Student: How does a helical binder cover a greasy patch of leucines, isoleucines and valines while accommodating the charged groups around it? The target is an actinomycete carrier domain-containing protein.

Target: MITVVSDEVVRTTTLDIIVDELELDIEPADVDVDADLIDVYGADSLGLIQVLARVNKQLSIRVPREQVVDLRTVTLLVQRIIEIRDGKGADQ

Starting binder: NDDDELYRFFQLILLDFYDPILELNNEIDKLEKAIERAERKLEESEDEEESEELEEEIEEYTEEKNELKRELREVYKEAREEIREQRRELRRR

Modelled complex:
């Protein structure tokens, strides 16, 4: 039996990483998951790369480079990670 | 428009640096795991010759890991400089 990372673990892990890497001074539960990470939370390209690098290390999910450009909210990022976990976003 | 162009500049930087950073992190992680395995064998070893060989192996892996960490720092430095230059270009407008 192989344990698959649950949607909730993806969500909570990603939120924790975002708060930590972007140095947000709020609790993960207080993050507006639909706010633009660049405009509202001040993410730059390196911050987003560092978030995704930690997601890759902790969840074994790699978001393909060409798909990152549209993932500007926590909601979009988490949805994409779940799709890749399920084998939908990794195929061309 | 300027907002679209600003967003495109940030995305281009992300695309240039994303894969190299993830590859370096992956190689560093592989070396860290190899070091952990060698350290476990060293702890269990009762043969002096085997212990010396494991210590040399650990030192070699550690040197390789440190080289990759230096490369990663240089990639981050390059990326930060590119971001700074692009922010200066956009502010000039």
């Amino acid at each position: 039996m192989i344990t698959v990372v649950s949607d909730e673990v993806v969500r909570t892990t990603t939120l924790d990483i975002i708060v930590d890497e972007l140095e947000l001074d709020i609790e993960p539960a207080d993050v507006d998951v639909d706010a633009d990470l660049i405009d509202v939370y001040g993410a730059d390209s390196l911050g987003l790369i560092q978030v995704l690098a930690r997601v890759n290390k902790q969840l074994s999910i790699r978001v393909p480079r060409e798909q990152v450009v549209d993932l500007r909210t926590v909601t979009l990022l988490v949805q994409r990670i779940i799709e890749i976990r399920d084998g939908k976003g990794a195929d061309q | 428009n300027d907002d679209d162009e600003l967003y495109r500049f940030f995305q281009l930087i992300l695309l240039d640096f994303y894969d190299p950073i993830l590859e370096l992190n992956n190689e560093i992680d592989k070396l860290e795991k190899a070091i952990e395995r060698a350290e476990r064998k060293l702890e269990e070893s009762e043969d002096e010759e085997e212990s010396e060989e494991l210590e040399e192996e650990i030192e070699e892996y550690t040197e390789e890991k440190n080289e990759l960490k230096r490369e990663l720092r240089e990639v981050y430095k390059e990326a930060r400089e590119e971001i700074r230059e692009q922010r200066r270009e956009l502010r000039r407008r």

Tutor: It has to match both kinds of chemistry. Every structure and binding outcome here is a prediction from modeled complexes, with nothing measured. The binder's first helix lays L14, Y18 and I21 against target I49, while binder D19 forms salt bridges with target R62 and R65. Its second helix covers target L46. Each round mutates the baseline, the best design so far. Mutations are always in the binder, and the residues they touch are the target's.

Student: Round 1 tries L15M and L22V in the first helix. L15 rests against R65, and L22 against A53, N56 and R62.

Tutor: The ranking hardly moves, so the baseline stays. M15 only grazes R65, and V22 keeps A53 and R62. The contacts given up seem dispensable.

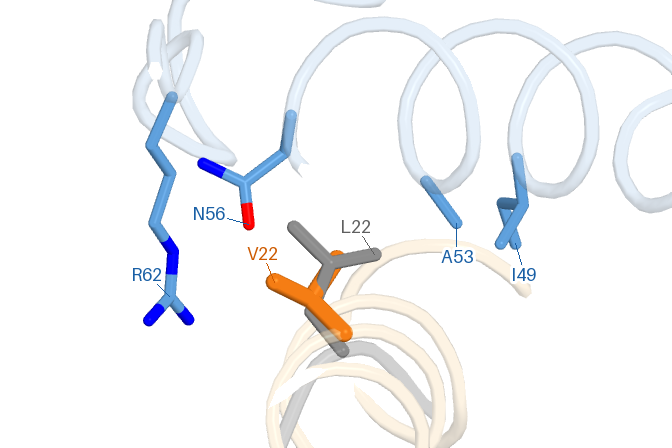
L22V beside I49, A53, N56 and R62, with the old side chain gray, the new one orange and target residues blue. Only one of the repeated predictions is pictured each time, with dashes for its possible hydrogen bonds; the discussion ignores those that don't recur across predictions.

Student: What about N26E, where the asparagine has no stable target contact?

Tutor: It ranks about the same and is left behind. E26 forms a salt bridge with R62, while binder A79 loses L46. An exposed ion pair may gain little over contact with water.

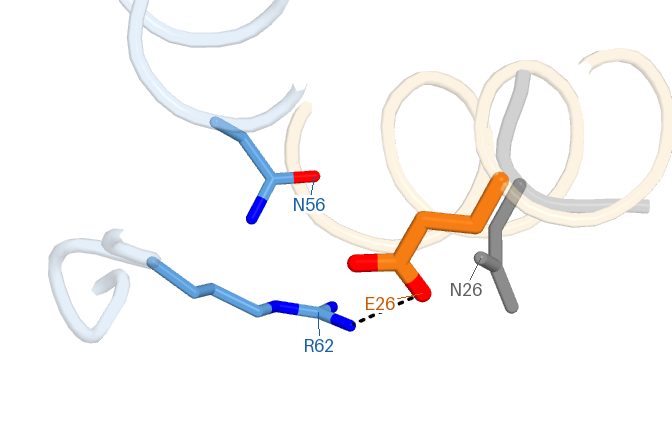
N26E with target N56 and R62.

Student: Round 3 makes Y76K in the second helix, where tyrosine lies against L46 and Q50.

Tutor: That ranks better and becomes the baseline. K76 hydrogen-bonds to Q50, suggesting that this edge suits a polar side chain more than an aromatic ring.

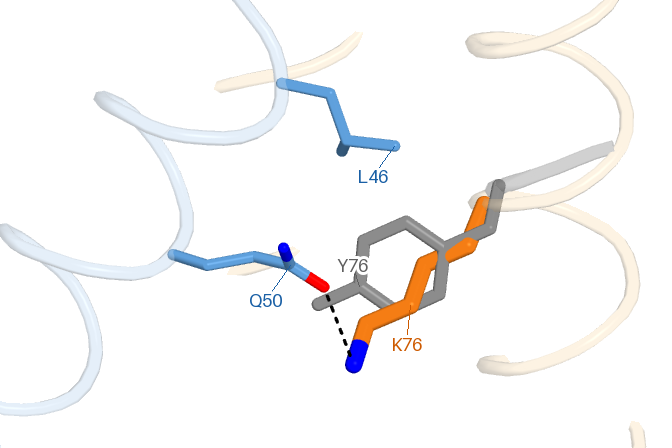
Y76K with target L46 and Q50.

Student: Next come L6A, L14F, L22V and K76Y. L6 brushes I38; L14 meets I49, V68 and V69; L22 and K76 sit as described.

Tutor: The combination is predicted to weaken binding and is dropped. A6 has no lasting contact, V22 loses N56, and Y76 loses the Q50 hydrogen bond. F14 reaches L48 and L52, but binder Y18 leaves V68. Crowding or undoing round 3 could be responsible.

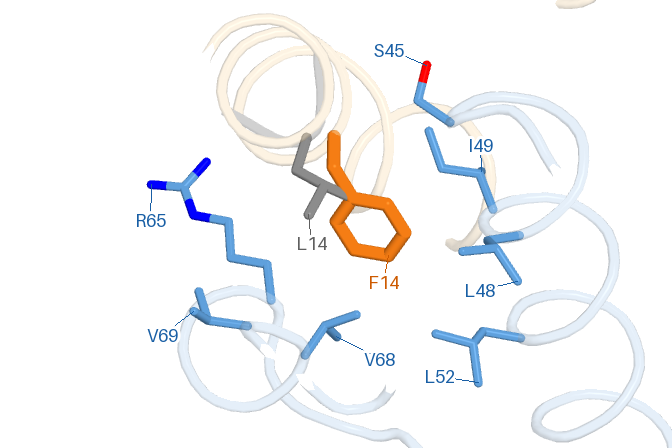
L14F among target L48, I49, L52, R65 and V68.

Student: And F10L with D19E? F10 touches I38, D44, S45 and L48, and D19 pairs with R62 and R65.

Tutor: They rank far worse, with no reliable binding arrangement. Shrinking the ring or lengthening the acid might spoil the fit, but the effects cannot be separated.

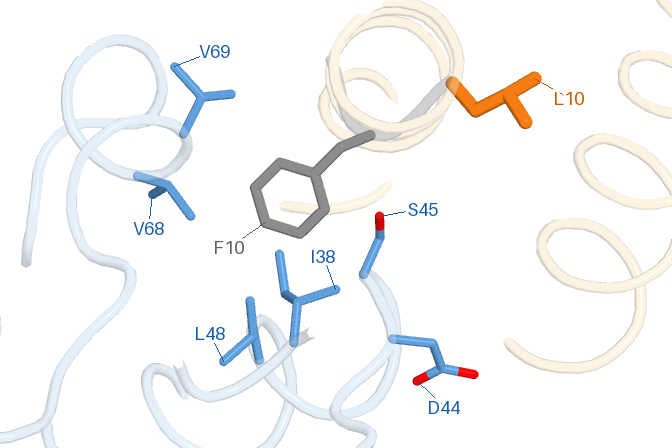
F10L near target I38, D44, S45 and L48.

Student: Round 6 tries L22Q, putting an amide where leucine meets A53, N56 and R62.

Tutor: Predicted binding is essentially unchanged, as is the baseline. Q22 keeps A53 and hydrogen-bonds to the I49 backbone, perhaps offsetting lost packing.

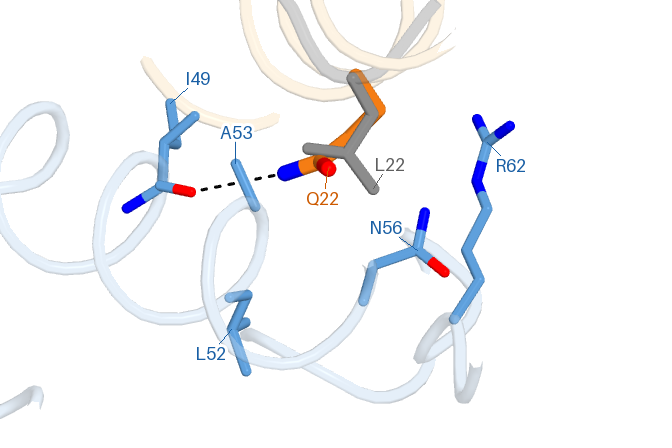
L22Q near target I49, A53, N56 and R62.

Student: What happens with N25V? That asparagine just skims A53.

Tutor: It ranks better and is carried forward. V25 packs against A53 and K57, although binder F10 loses I38 and binder E32 loses a salt bridge to K57. Valine probably suits alanine's methyl group and lysine's hydrocarbon stem.

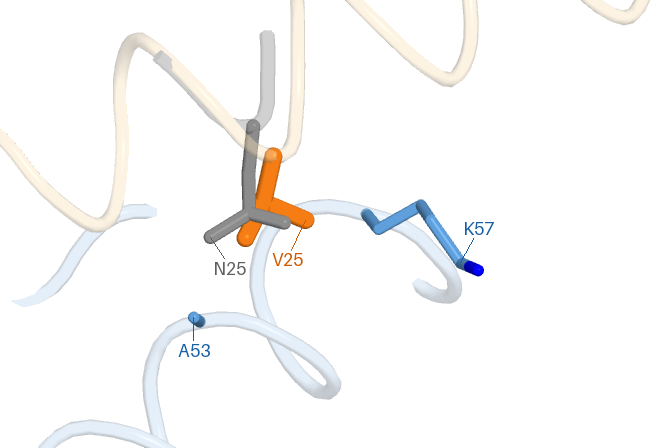
N25V with target A53 and K57.

Student: Round 8 pairs L22R, at the A53, N56 and R62 contact, with I83L, where the second helix touches L46.

Tutor: This ranks far worse, and no dependable pose emerges. Arginine might be repelled by target R62, though the reshaped side chain at 83 could also matter.

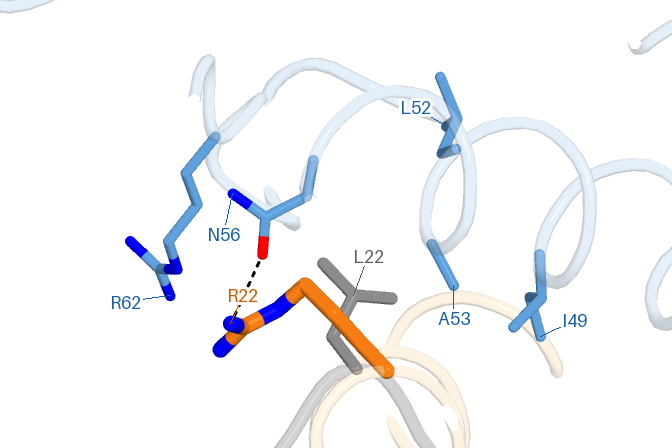
L22R near target A53, N56 and R62.

Student: How about L14F and F17E? L14 now contacts I49, R65, V68 and V69, while F17 grazes I49.

Tutor: The design ranks much worse, without a credible pose. A charge beside greasy I49 may be costly, and the added ring may contribute.

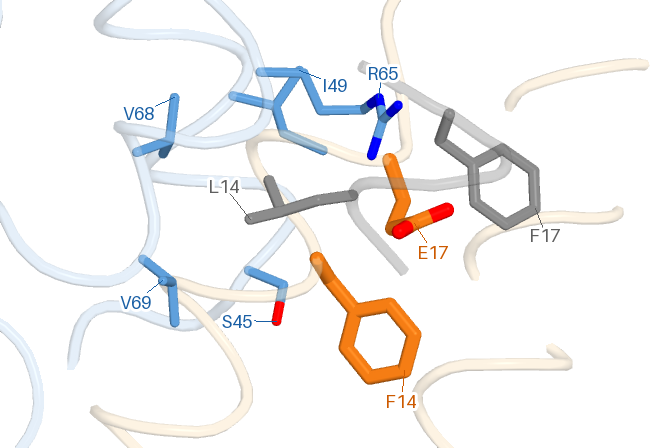
L14F and F17E laid onto the earlier design's pose, near target I49, V68 and V69.

Student: Round 10 combines I13T, L15Y, Y18P and L22R. I13 touches S45, L15 brushes R65, and L22 is as before. Y18 lies against I49, L52, V63, R65 and V68 and hydrogen-bonds to the V63 backbone.

Tutor: Predicted binding weakens greatly, and placement becomes uncertain. Proline is a natural suspect, since it removes those tyrosine interactions and disrupts helices, but it is not tested alone.

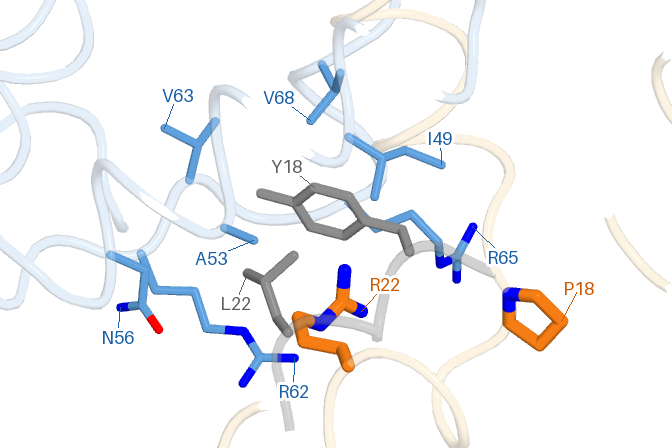
Y18P and L22R laid onto the earlier design's pose, near target I49, R62, V63 and R65.

Student: Then Y7E, F10Q, Q11F and L15D? Y7 and Q11 touch V69, F10 meets S45, L48 and V69, and L15 skims R65.

Tutor: These rank far worse, yielding no trustworthy complex. Making positions 7 and 10 polar plausibly strips hydrophobic cover from V69.

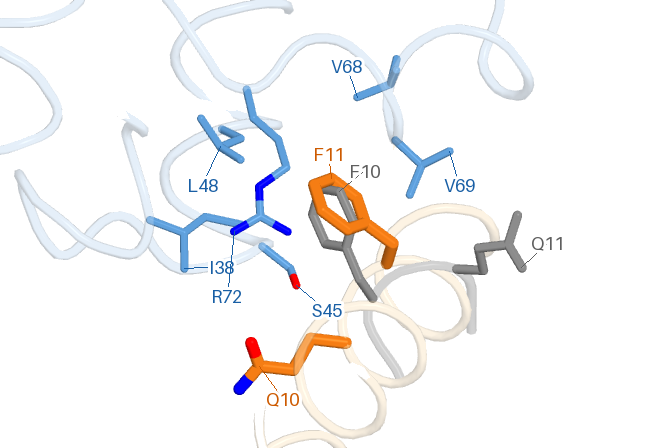
Q11F and F10Q laid onto the earlier design's pose, near target L48, V68 and V69.

Student: Round 12 brings F10M and A79T. F10 has those same neighbors, and A79 sits on L46.

Tutor: Together they are predicted to strengthen binding, giving a new baseline. M10 touches I38 and V69, and T79 stays on L46. Flexible methionine may fit better, or threonine may cover L46 more fully.

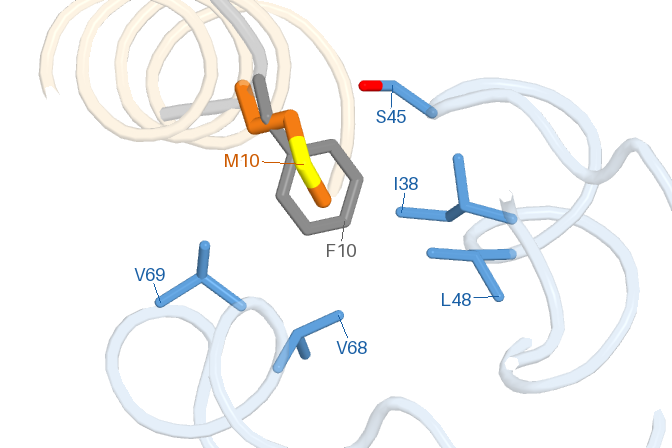
F10M among target I38, S45, L48 and V69.

Student: What of L14F with L22V on this baseline? L14 meets I49, R65 and V68; L22 still meets A53, N56 and R62.

Tutor: The pair ranks worse and is discarded. V22 keeps its partners, while F14 gains S45, L48 and V69 and loses R65. Touching more residues need not mean fitting better, and the contacts leave the decline unexplained.

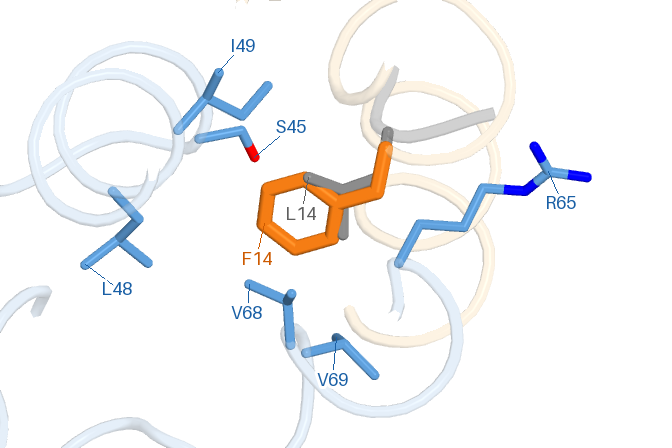
L14F among target S45, L48, I49, V68 and V69.

Student: Round 14 makes L15A, F17E, D19G and I83V. L15 grazes R65, F17 grazes I49, D19 pairs with R62, and I83 touches D44 and L46.

Tutor: A large drop in rank follows, with no convincing pose. Glycine removes a salt bridge and may loosen the helix, while F17E again puts charge near I49. No single cause is established.

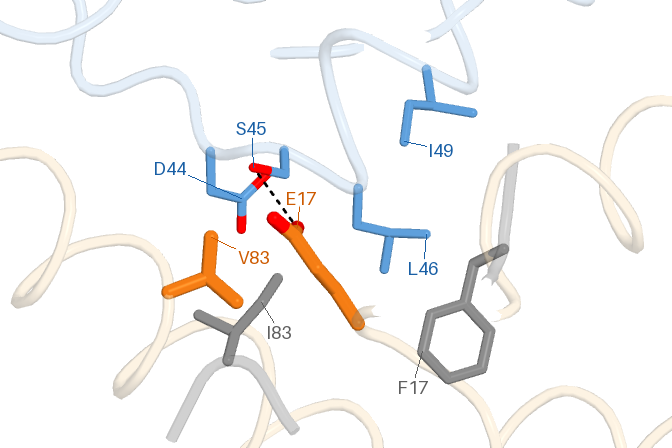
I83V and F17E near target D44, L46 and I49.

Student: And L22V with N26E? L22 has its usual partners, and N26 now hydrogen-bonds to N56.

Tutor: They rank level with the baseline, which stands. Both positions keep their contacts, which may explain the tie, and binder E23 gains a salt bridge to R62.

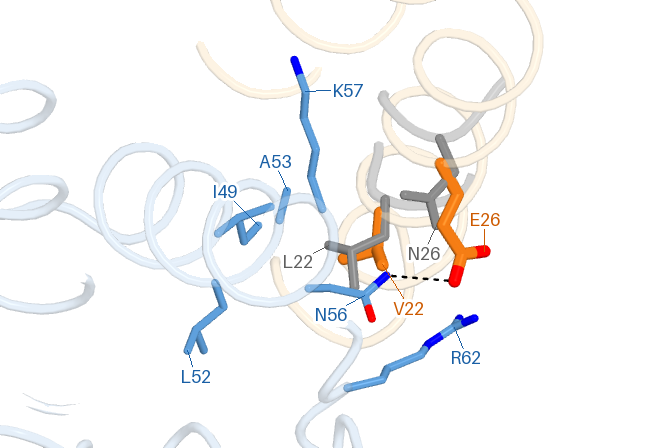
L22V and N26E near target A53, N56 and R62.

Student: Round 16 tries L22V at that same spot with M10F, replacing the methionine against I38 and V69.

Tutor: This is predicted to weaken binding, so M10 stays. V22 holds its contacts, F10 trades I38 for S45 and L48, and binder I83 loses D44. Since L22V is tolerated in rounds 1 and 15, the ring is the likelier cause.

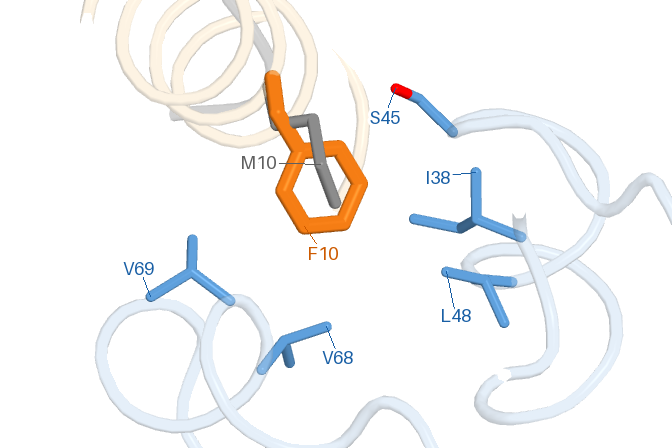
M10F among target I38, S45, L48 and V69.

Student: Next are L14M, L15N, K76S and R87N. L14 meets I49, R65 and V68, and L15 brushes R65. K76 touches L46 and hydrogen-bonds to Q50, while R87 skims D44.

Tutor: The set ranks better and takes over as baseline. M14 spans S45, I49, V68 and V69. N15 and S76 only graze R65 and L46, respectively, and N87 has no persistent contact. Binder Y7 gains D70, and binder Q11 hydrogen-bonds to the R65 backbone. The first helix may seat better, though no mutation earns credit alone. The Q50 hydrogen bond appears dispensable here.

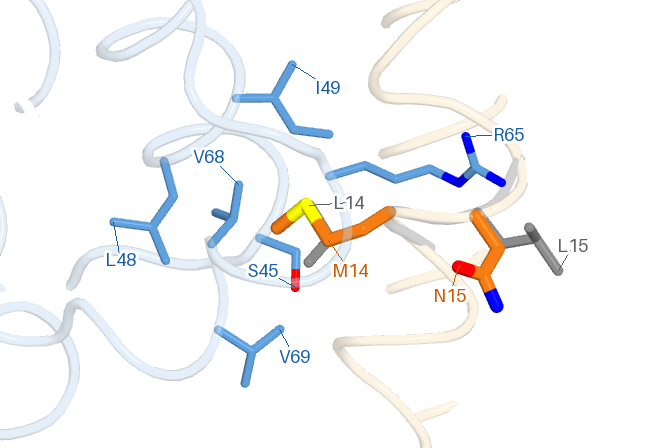
L14M and L15N near target S45, I49, R65, V68 and V69.

Student: What does M14F do, where methionine spans S45, I49, V68 and V69?

Tutor: It makes no clear difference to the ranking, so M14 remains. F14 adds L48, but the new contacts from binder Y7 and Q11 disappear, perhaps canceling the gain.

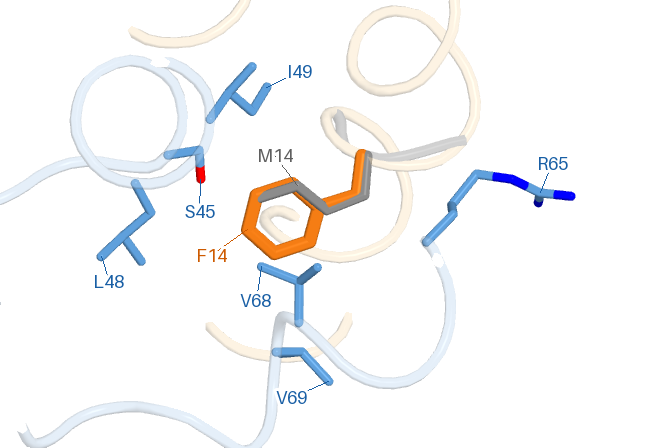
M14F among target S45, L48, I49, V68 and V69.

Student: Which design comes out best overall?

Tutor: The one from round 17, which ranks far better than the start and has a confidently predicted interface. It carries F10M, L14M, L15N, N25V, Y76S, A79T and R87N.

Final binder: NDDDELYRFMQLIMNDFYDPILELVNEIDKLEKAIERAERKLEESEDEEESEELEEEIEEYTEEKNELKRELREVSKETREEIREQNRELRRR

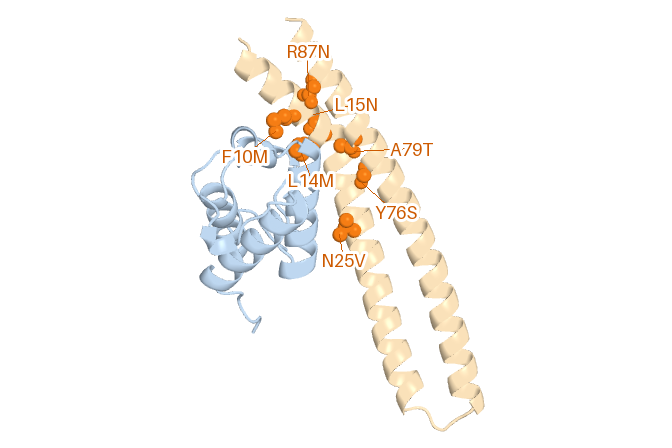
The whole final complex, with the target pale blue, the binder pale orange and side chains differing from the start as orange spheres.

Student: So what does this target want from a binder?

Tutor: The predictions favor an intact helix with hydrophobic side chains along target I38, I49, V68 and V69. Flexible methionines suit binder positions 10 and 14, with Y7 and I21 on either side and Y18 both packing and hydrogen-bonding to the target backbone. Farther along, a small hydrophobe at 25 suits target A53 and K57, while 22 tolerates leucine, valine or glutamine. The best model pairs binder D19 and E23 with the target's arginine rim, though adding an acid at 26 brings no gain. On the second helix, T79, R80 and I83 cover target L46, and 76 favors lysine or serine over tyrosine.

Phenylalanine at 14 never improves the ranking. The predictions also argue against glutamate at 17, proline at 18, arginine at 22, replacing D19 and putting polar groups at 7 and 10, although each of those warnings comes from mutations made in combination.